# Designing a minibinder against a bacterial endonuclease NucS domain-containing protein

The target is an endonuclease NucS domain-containing protein from Bacteria.

Target sequence: MNKLESKIRDYLSDNLELIEKGLMLIKKEFPLENSHGAGGSIDILAKDKLGHYVVIEIKRSDQVARAALHELTKYTALLRSTKGIRRENIRTILLSTTWHELRVPFQEYCRVCEVPSEGFLMAVSEA

Starting binder sequence: MKLYFVIAKLSGDLNDEELEEAEKIVDDAFKEFKESGEELYAFTRVSSGKNKKAFEYIYVVTVDD

Folding the sequences together gives this model.
């Protein structure tokens, strides 16, 4: 399971054009420090043609929708506070294998947070 | 090991019914792709509804280990 997630992340980071043409990789597993709790890492941090920072997160299992959106909120906030990146220059992309319980909370997240966000359906199978 | 995976950019504000149809379309494309033997399959898919696309694009990709 963990090896499969790493292979998917590695493949996407080398083939970002599948997500969006013109994306350039900054770093896989971009580390973020948190002075008040557990830090984390962004699955893929990229930059688009317009110079926006693109936070890309990959979810492969059913997750409580609030937990997934909490991570996006945390990473956006940490990019702003620790790297000085303006909100206007940040977007998020969420790839998930399931959207039934995520769709509505994600739409509300996008409406409230005012960070441009896009969703991708991802499915994986072995040969 | 070969993996097949699908990346599909969801259209804007899908409702639950449209999302369920989109997932079915992805599953069907995935099955067709596995039988075709191709390494990359891409298309723009029209939604099952009469007025809305469920996806902007779909890629089905084979990844070698």
């Amino acid at each position: 399971m963990n090896k499969l997630e790493s292979k998917i992340r590695d493949y996407l980071s080398d083939n970002l054009e599948l997500i969006e043409k013109g994306l350039m990789l900054i770093k896989k597993e971009f580390p973020l420090e948190n002075s008040h709790g557990a830090g984390g890492s962004i699955d893929i941090l990229a930059k688009d043609k317009l110079g926006h920072y693109v936070v890309i997160e990959i979810k492969r299992s059913d997750q409580v929708a609030r937990a997934a959106l909490h991570e996006l909120t945390k990473y956006t906030a940490l990019l702003r506070s620790t790297k000085g990146i303006r909100r206007e220059n940040i977007r998020t992309i969420l790839l998930s294998t399931t959207w039934h319980e995520l769709r509505v909370p994600f739409q509300e997240y996008c409406r409230v947070c005012e960070v441009p966000s896009e969703g991708f359906l991802m499915a994986v199978s072995e040969a | 090991m070969k993996l097949y995976f699908v990346i599909a950019k969801l259209s804007g504000d899908l409702n639950d019914e449209e999302l369920e149809e989109a997932e079915k379309i992805v599953d069907d494309a995935f099955k067709e792709f596995k039988e075709s033997g191709e390494e990359l399959y891409a298309f723009t898919r029209v939604s099952s509804g009469k007025n809305k696309k469920a996806f902007e694009y779909i890629y089905v990709v084979t990844v070698d280990d």

Every structure and ranking here is computed, not measured, so binding in the laboratory may turn out differently from what the models predict.

## D13Q and Y57I

The first design changes two binder residues: D13Q in a loop and Y57I on the third strand. It ranks about level with the starting design, which stays the working design. Residue 13 sits at the margin of the interface, near the target's Gln107, with either side chain. At 57, the tyrosine side chain hydrogen-bonds to the backbone of the target's Leu18 and Ile19 and rests on Phe120; isoleucine holds none of these contacts. Small gains elsewhere, such as binder Phe5 reaching Leu18, may offset that loss.

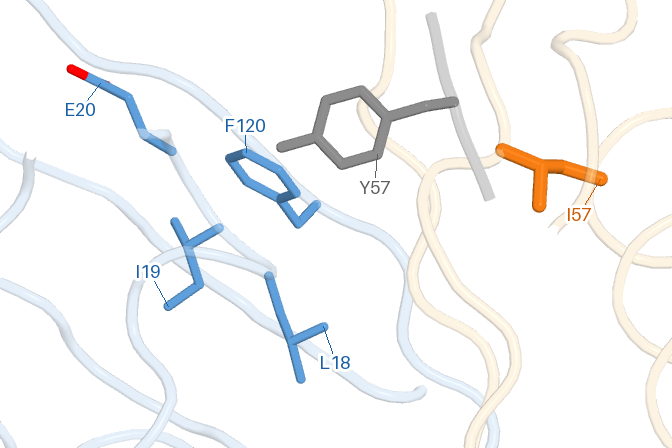
Close-up of Y57I near the target's Leu18, Ile19, Glu20 and Phe120, with the old side chain gray, the new one orange and the target's residues blue. Each close-up shows one of several predicted models, with close polar atoms joined by dashes; the discussion ignores those that don't recur across predictions.

## F30L and V63A

Here F30L, on the first helix, is paired with V63A, on the third strand. The design ranks higher and becomes the working design, so both edits are carried forward. Phe30 lies against the target's Val124 and Ser125; Leu30 keeps both and adds Ala123. Ala63 still touches the target's Tyr11, as valine did. The smaller leucine may settle more closely onto these small target residues, but the two edits arrive together and the gain cannot be assigned to either.

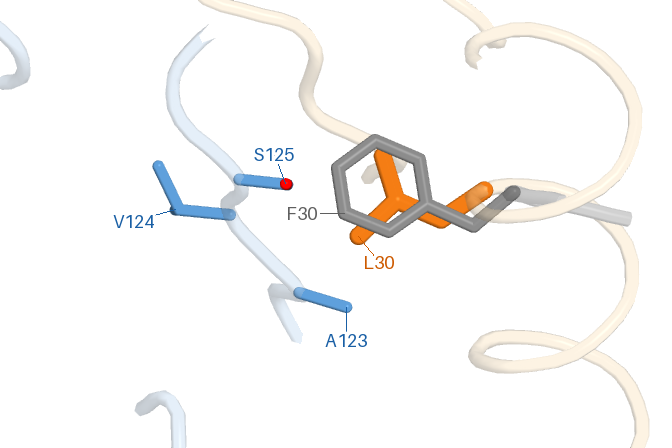
Close-up of F30L beside the target's Ala123, Val124 and Ser125.

## V6G and V61F

This design combines V6G on the first strand with V61F on the third, and it ranks about level with the working design, which is kept. Residue 6 pairs with the target's Ala123 through backbone hydrogen bonds, and glycine preserves them, as expected of a contact that does not use the side chain. Val61 touches the target's Tyr11 and Leu18, whereas the bulkier Phe61 loses Leu18 and only grazes Tyr11. The extra aromatic surface therefore gains nothing visible at the interface.

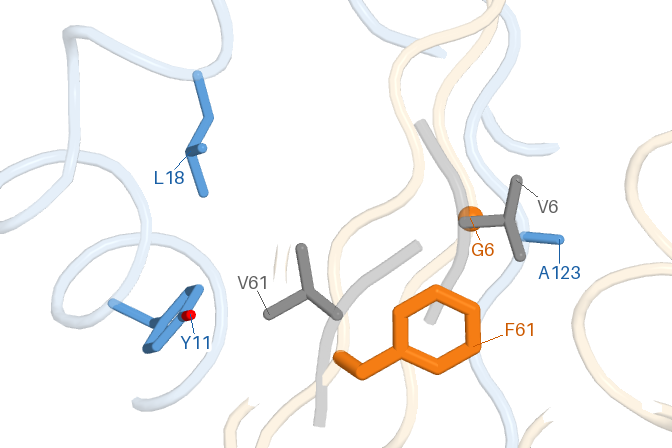
Close-up of V6G and V61F near the target's Tyr11, Leu18 and Ala123.

## I7V and D65M

The edits are I7V on the first strand and D65M at the binder's last residue, on the third strand. Together they rank higher, and both enter the working design. Asp65 has only a marginal contact with the target's Lys7, while Met65 lies across Lys7, Ile8 and Tyr11. Val7 keeps Phe120 and trades Leu95 for Leu18. A likely reason for the gain is the new hydrophobic contact at 65, though no design separates it from the change at 7.

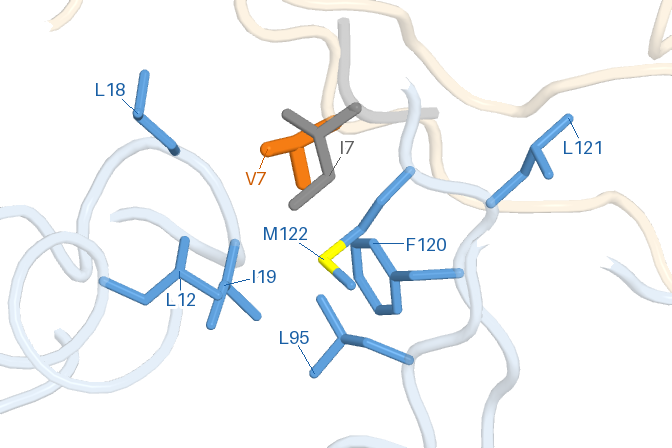
Close-up of I7V among target residues including Leu18, Leu95 and Phe120.

## F5S and L30W

F5S on the first strand is joined by L30W on the first helix. This design ranks far lower, and the working design stands. Before the edits, Phe5 is buried among the target's Ile8, Tyr11, Leu12, Met122 and Val124, and Leu30 touches Ala123 and Ser125. Afterward, the model cannot place the binder reliably, so there are no new contacts to read. Small, polar serine is poorly suited to a greasy pocket, which may contribute, but tryptophan at 30 could also be at fault.

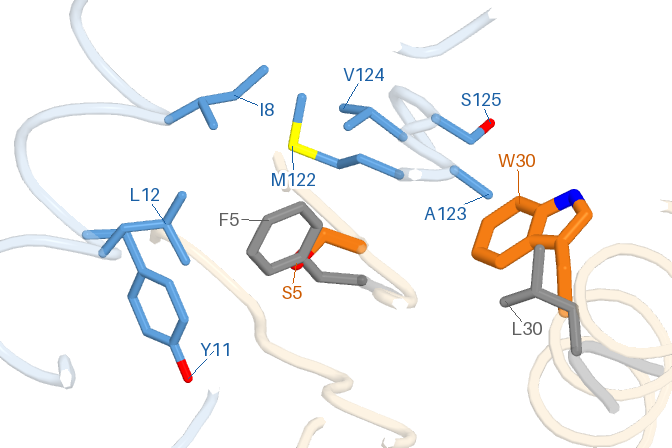
Close-up of F5S and L30W near target residues including Tyr11, Met122, Ala123 and Ser125.

## F5V and V7L

Two neighbors on the same face of the first strand change here, F5V and V7L. The result ranks lower than the working design, which is retained. Val5 still meets the target's Met122 and Val124 but no longer reaches Ile8, Tyr11 or Leu12. Leu7 keeps Leu18, gives up Phe120 and picks up Leu95 and Met122. Valine is probably too short to fill the space the phenylalanine ring occupies, though the change at 7 may also matter.

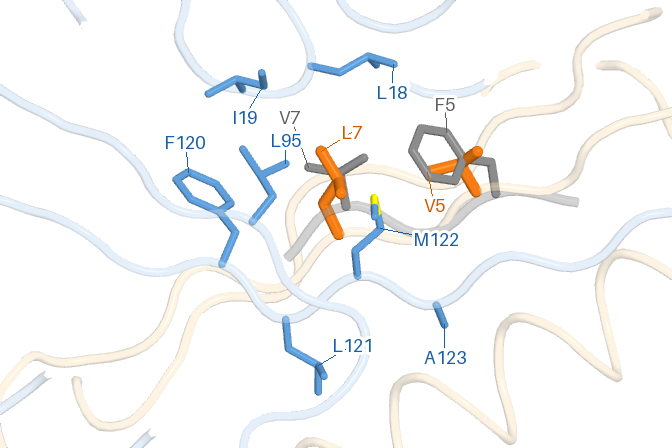
Close-up of V7L and F5V near target residues including Leu18, Leu95, Phe120 and Met122.

## F5V and M65N

F5V appears again, now with M65N at the end of the third strand. This design, too, ranks lower, leaving the working design in place. Val5 holds on to the target's Tyr11 and Val124 but loses Ile8, Leu12 and Met122. Asn65 is left with a slight touch on Lys7, where methionine also covers Ile8 and Tyr11. Both edits shrink hydrophobic contact, a plausible reason for the drop, and their shares cannot be told apart.

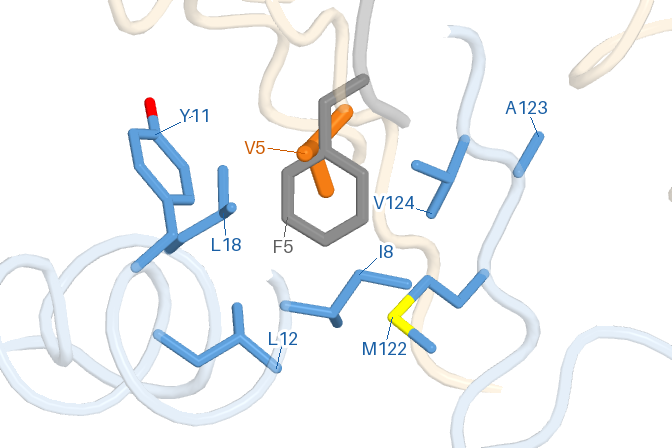
Close-up of F5V near target residues including Ile8, Tyr11, Leu12 and Val124.

## V6A and M65L

The pair is V6A on the first strand and M65L on the third. It ranks lower, and the working design does not change. Ala6 retains the backbone pairing with the target's Ala123. Leu65 stays on Lys7 and Tyr11 but loses Ile8, perhaps because its side chain is shorter than methionine's. Away from the edits, binder Val7 also loses the target's Leu18, so the loss at 65 is not the only candidate.

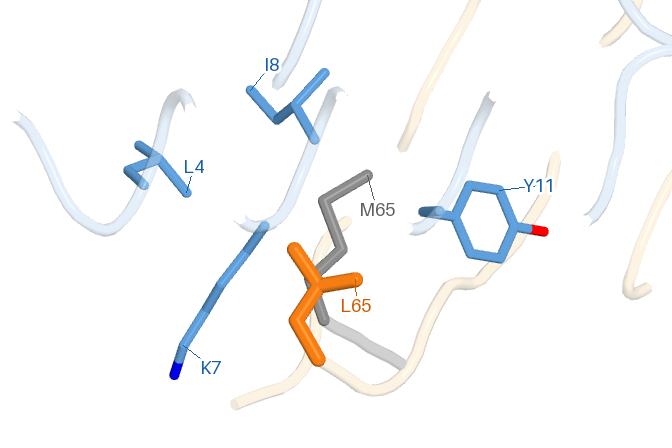
Close-up of M65L near the target's Leu4, Lys7, Ile8 and Tyr11.

## Y57F and V61I

Both edits fall on the third strand: Y57F and V61I. The design ranks lower than the working design, which carries on. Tyr57 hydrogen-bonds through its side chain to the backbone of the target's Ile19 and lies against Phe120. Phenylalanine has no hydroxyl with which to make that bond, and in the model it loses Phe120 as well. Ile61 keeps Leu18 and adds Tyr11, an apparent gain that does not rescue the pair.

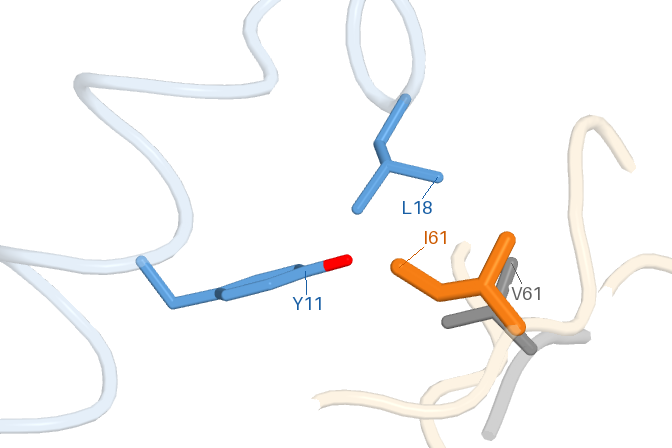
Close-up of V61I near the target's Tyr11 and Leu18.

## K2V and L14H

K2V, near the start of the first strand, comes with L14H, in the loop before the first helix. This design ranks far lower, and the working design is kept. Yet Val2 preserves both the backbone pairing and the side-chain contact with the target's Ala127. His14 keeps the backbone hydrogen bonds to Arg103 and Gln107 and even gains contact with Arg103's side chain. Binder Val7 does lose Leu18, but the contacts do not explain so large a fall.

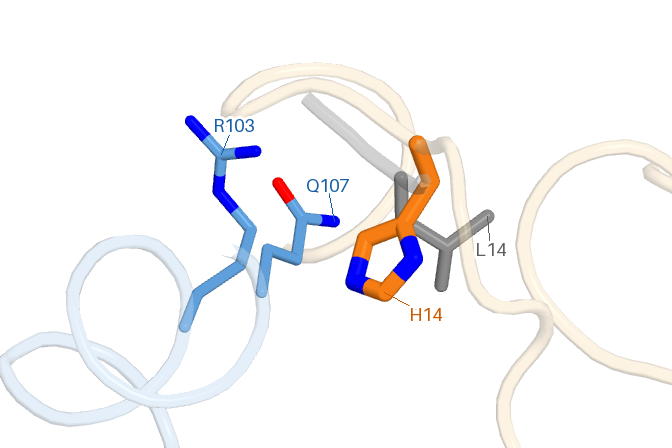
Close-up of L14H near the target's Arg103 and Gln107.

## M1A and L3K

At the start of the first strand, the edits are M1A and L3K. The design ranks about level with the working design, which remains. Met1 and Leu3 both rest on the target's Glu126. Ala1 is too small to keep a steady contact, while Lys3 forms a salt bridge with Glu126 and also touches Leu4 and Val124. The added charge pairing may compensate for the lost methionine contact.

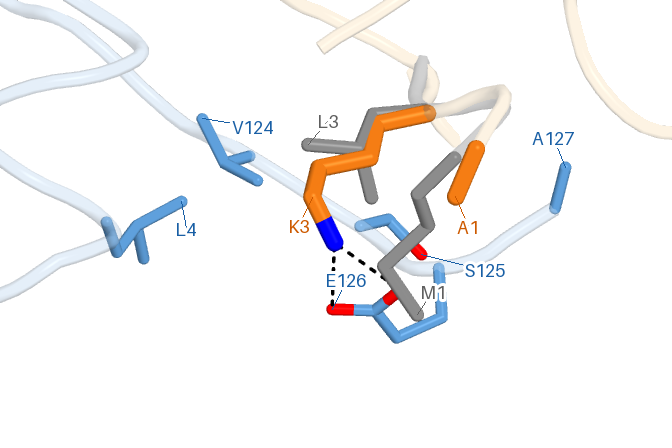
Close-up of L3K and M1A near target residues including Leu4, Val124 and Glu126.

## F5I and Y57R

F5I on the first strand is combined with Y57R on the third. It ranks lower, so neither edit is carried forward. Ile5 retains the target's Tyr11 and Met122 but loses Ile8, Leu12 and Val124. Arg57 has no steady contact, giving up the hydrogen bond to Ile19's backbone and the contact with Phe120. Isoleucine lacks the reach of phenylalanine's ring, which may account for part of the drop, but position 57 changes at the same time.

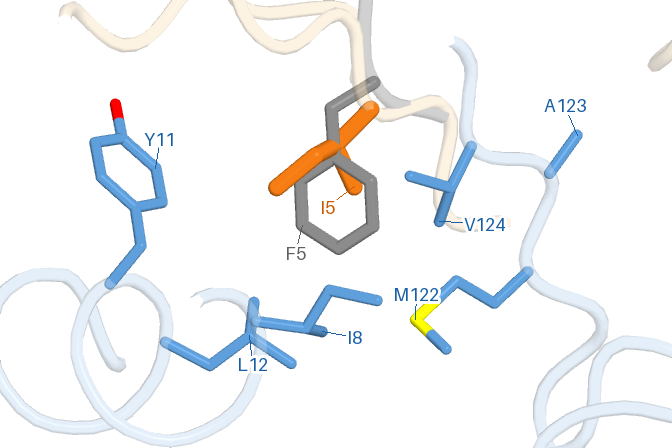
Close-up of F5I near target residues including Ile8, Tyr11, Leu12 and Met122.

## L14V and D16E

L14V in the loop is paired with D16E at the start of the first helix. The design ranks far lower, and the working design holds. Val14 keeps its backbone hydrogen bonds to the target's Arg103 and Gln107 and gains side-chain contact with Arg103. Asp16 forms a salt bridge with that same arginine; Glu16 has the same charge but makes only a fleeting contact. The longer side chain may place the charge less well, though the edit at 14 clouds the reading.

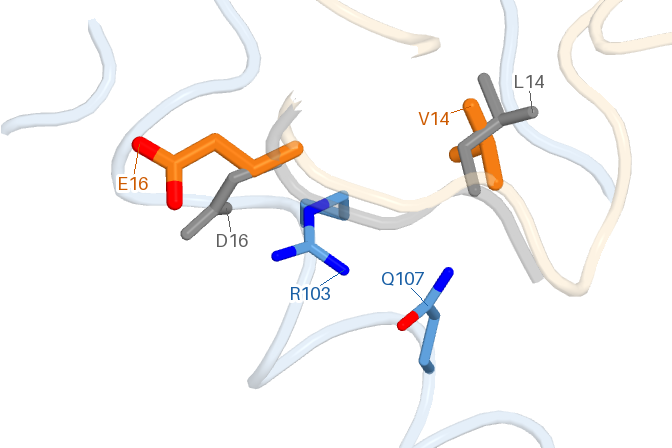
Close-up of L14V and D16E near the target's Arg103 and Gln107.

## V6K and L10Y

Two first-strand residues change, V6K and L10Y. This design ranks far lower than the working design, which is unchanged. Before the edits, Val6 pairs by backbone with the target's Ala123, and Leu10 pairs with Gly119 while its side chain covers Trp99, Gly119 and Leu121. With both edits, the model gives no dependable placement of the binder. Tyrosine may be too bulky where leucine fits, but the lysine at 6 is an equally open suspect.

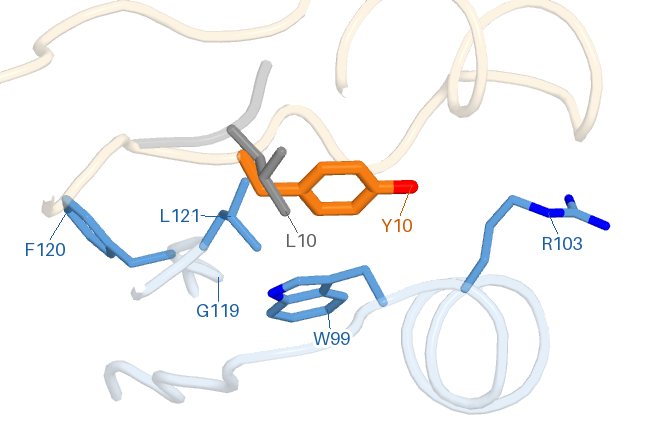
Close-up of L10Y near target residues including Trp99, Gly119 and Leu121.

## L14Q and A63N

The loop edit L14Q is accompanied by A63N on the third strand. The outcome ranks far lower, and the working design persists. Gln14 still makes the backbone hydrogen bonds to the target's Arg103 and Gln107, and Asn63 still touches Tyr11. Elsewhere, binder Val7 loses Leu18 and Met65 loses Tyr11. Those modest losses do not clearly account for the size of the drop.

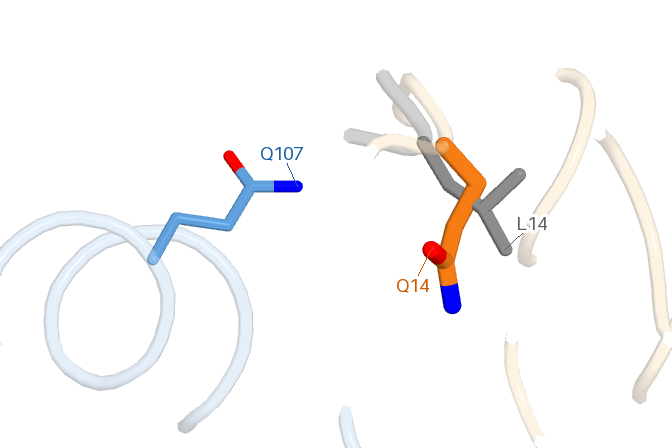
Close-up of L14Q near the target's Gln107.

## L10V and Y57H

L10V on the first strand is tried with Y57H on the third. Again the design ranks far lower, and the working design stays. Val10 maintains the backbone pairing with the target's Gly119 and the contacts with Trp99, Gly119 and Leu121, and it adds Phe120. His57 loses both the hydrogen bond to Ile19's backbone and the contact with Phe120. That loss may contribute, but the contacts alone do not explain so steep a fall.

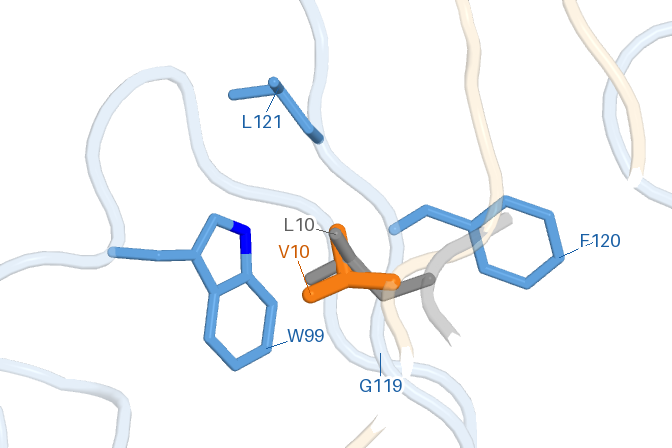
Close-up of L10V near the target's Trp99, Gly119, Phe120 and Leu121.

## T62V and M65N

Both edits are near the end of the third strand: T62V and M65N. The design ranks lower, and the working design is kept. Val62 gains contact with the target's Tyr11, where threonine has only a marginal one. Asn65, however, loses Lys7, Ile8 and Tyr11 altogether, and binder Tyr57 loses its hydrogen bond to Ile19. Polar asparagine is a poor substitute for methionine's hydrophobic contact, which probably outweighs the gain at 62.

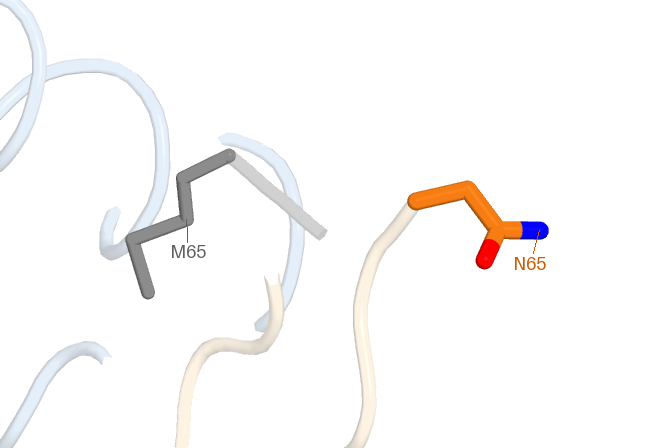
Close-up of M65N, with the old binder laid onto the new pose and no target residue close enough to be drawn.

## L3T and L14V

L3T on the first strand is combined with L14V in the loop. This design ranks far lower, so the working design is not replaced. Thr3 makes only glancing contact with the target's Val124, Ser125 and Glu126, where leucine rests firmly on Glu126. Val14 keeps the backbone hydrogen bonds to Arg103 and Gln107 and adds side-chain contact with Arg103. Threonine's smaller side chain may weaken the edge of the interface, but that seems too little to explain the whole drop.

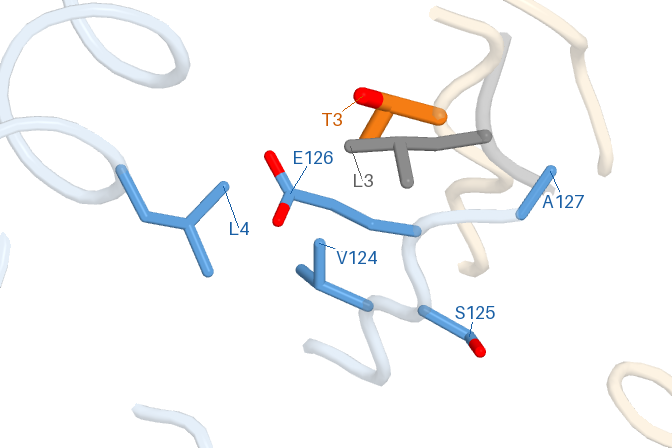
Close-up of L3T near target residues including Leu4, Val124, Ser125 and Glu126.

## The best design

The best design is the one carrying F30L, V63A, I7V and D65M. It ranks far higher than the starting design, and its predicted interface is confident.

Best binder sequence: MKLYFVVAKLSGDLNDEELEEAEKIVDDALKEFKESGEELYAFTRVSSGKNKKAFEYIYVVTADM

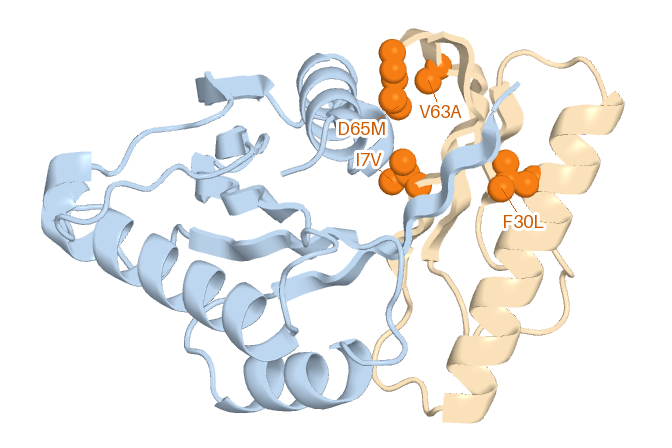
The whole final complex, with the target pale blue, the binder pale orange and the side chains that differ from the start shown as orange spheres.

## What this target wants from a binder

The predictions favor a binder whose first strand pairs along the target's strand from Gly119 to Ala127. Binder residues 2, 4, 6, 8 and 10 supply the backbone hydrogen bonds. Because the backbone makes them, position 6 can keep its pairing as glycine or alanine; lysine there appears only in a failed pose shared with L10Y.

Between those pairing positions, side chains do the work. Position 5 favors phenylalanine, which fills the pocket formed by the target's Ile8, Tyr11, Leu12, Met122 and Val124. Valine, isoleucine and serine all come with lower rankings, always beside another edit. Position 7 suits a modest hydrophobic residue such as valine. Lys9 meets Glu118 with opposite charge but is never varied. At position 3, lysine is tolerated alongside M1A and can pair with Glu126.

On the third strand, position 65 favors methionine over the target's Lys7, Ile8 and Tyr11; leucine and asparagine accompany lower rankings. Tyr57 offers both a hydrogen bond and an aromatic surface. Replacing it with phenylalanine, arginine or histidine coincides with lower rankings, although isoleucine ranks about level in the starting design. A small alanine serves at 63, and extra bulk at 61 shows no benefit.

Leu14 deserves the most caution. Histidine, valine and glutamine all keep its backbone hydrogen bonds, yet every design with one of them ranks far lower. Partner edits blur each case, but the pattern favors leaving leucine there, perhaps for the binder's own folding. Asp16, opposite Arg103, is best kept too, and Leu30 sits well on the small residues around Ala123 and Ser125.

Above all, the predictions advise against shrinking Phe5, placing a polar residue at 65 or altering Leu14. They also show that keeping a contact does not guarantee keeping the ranking.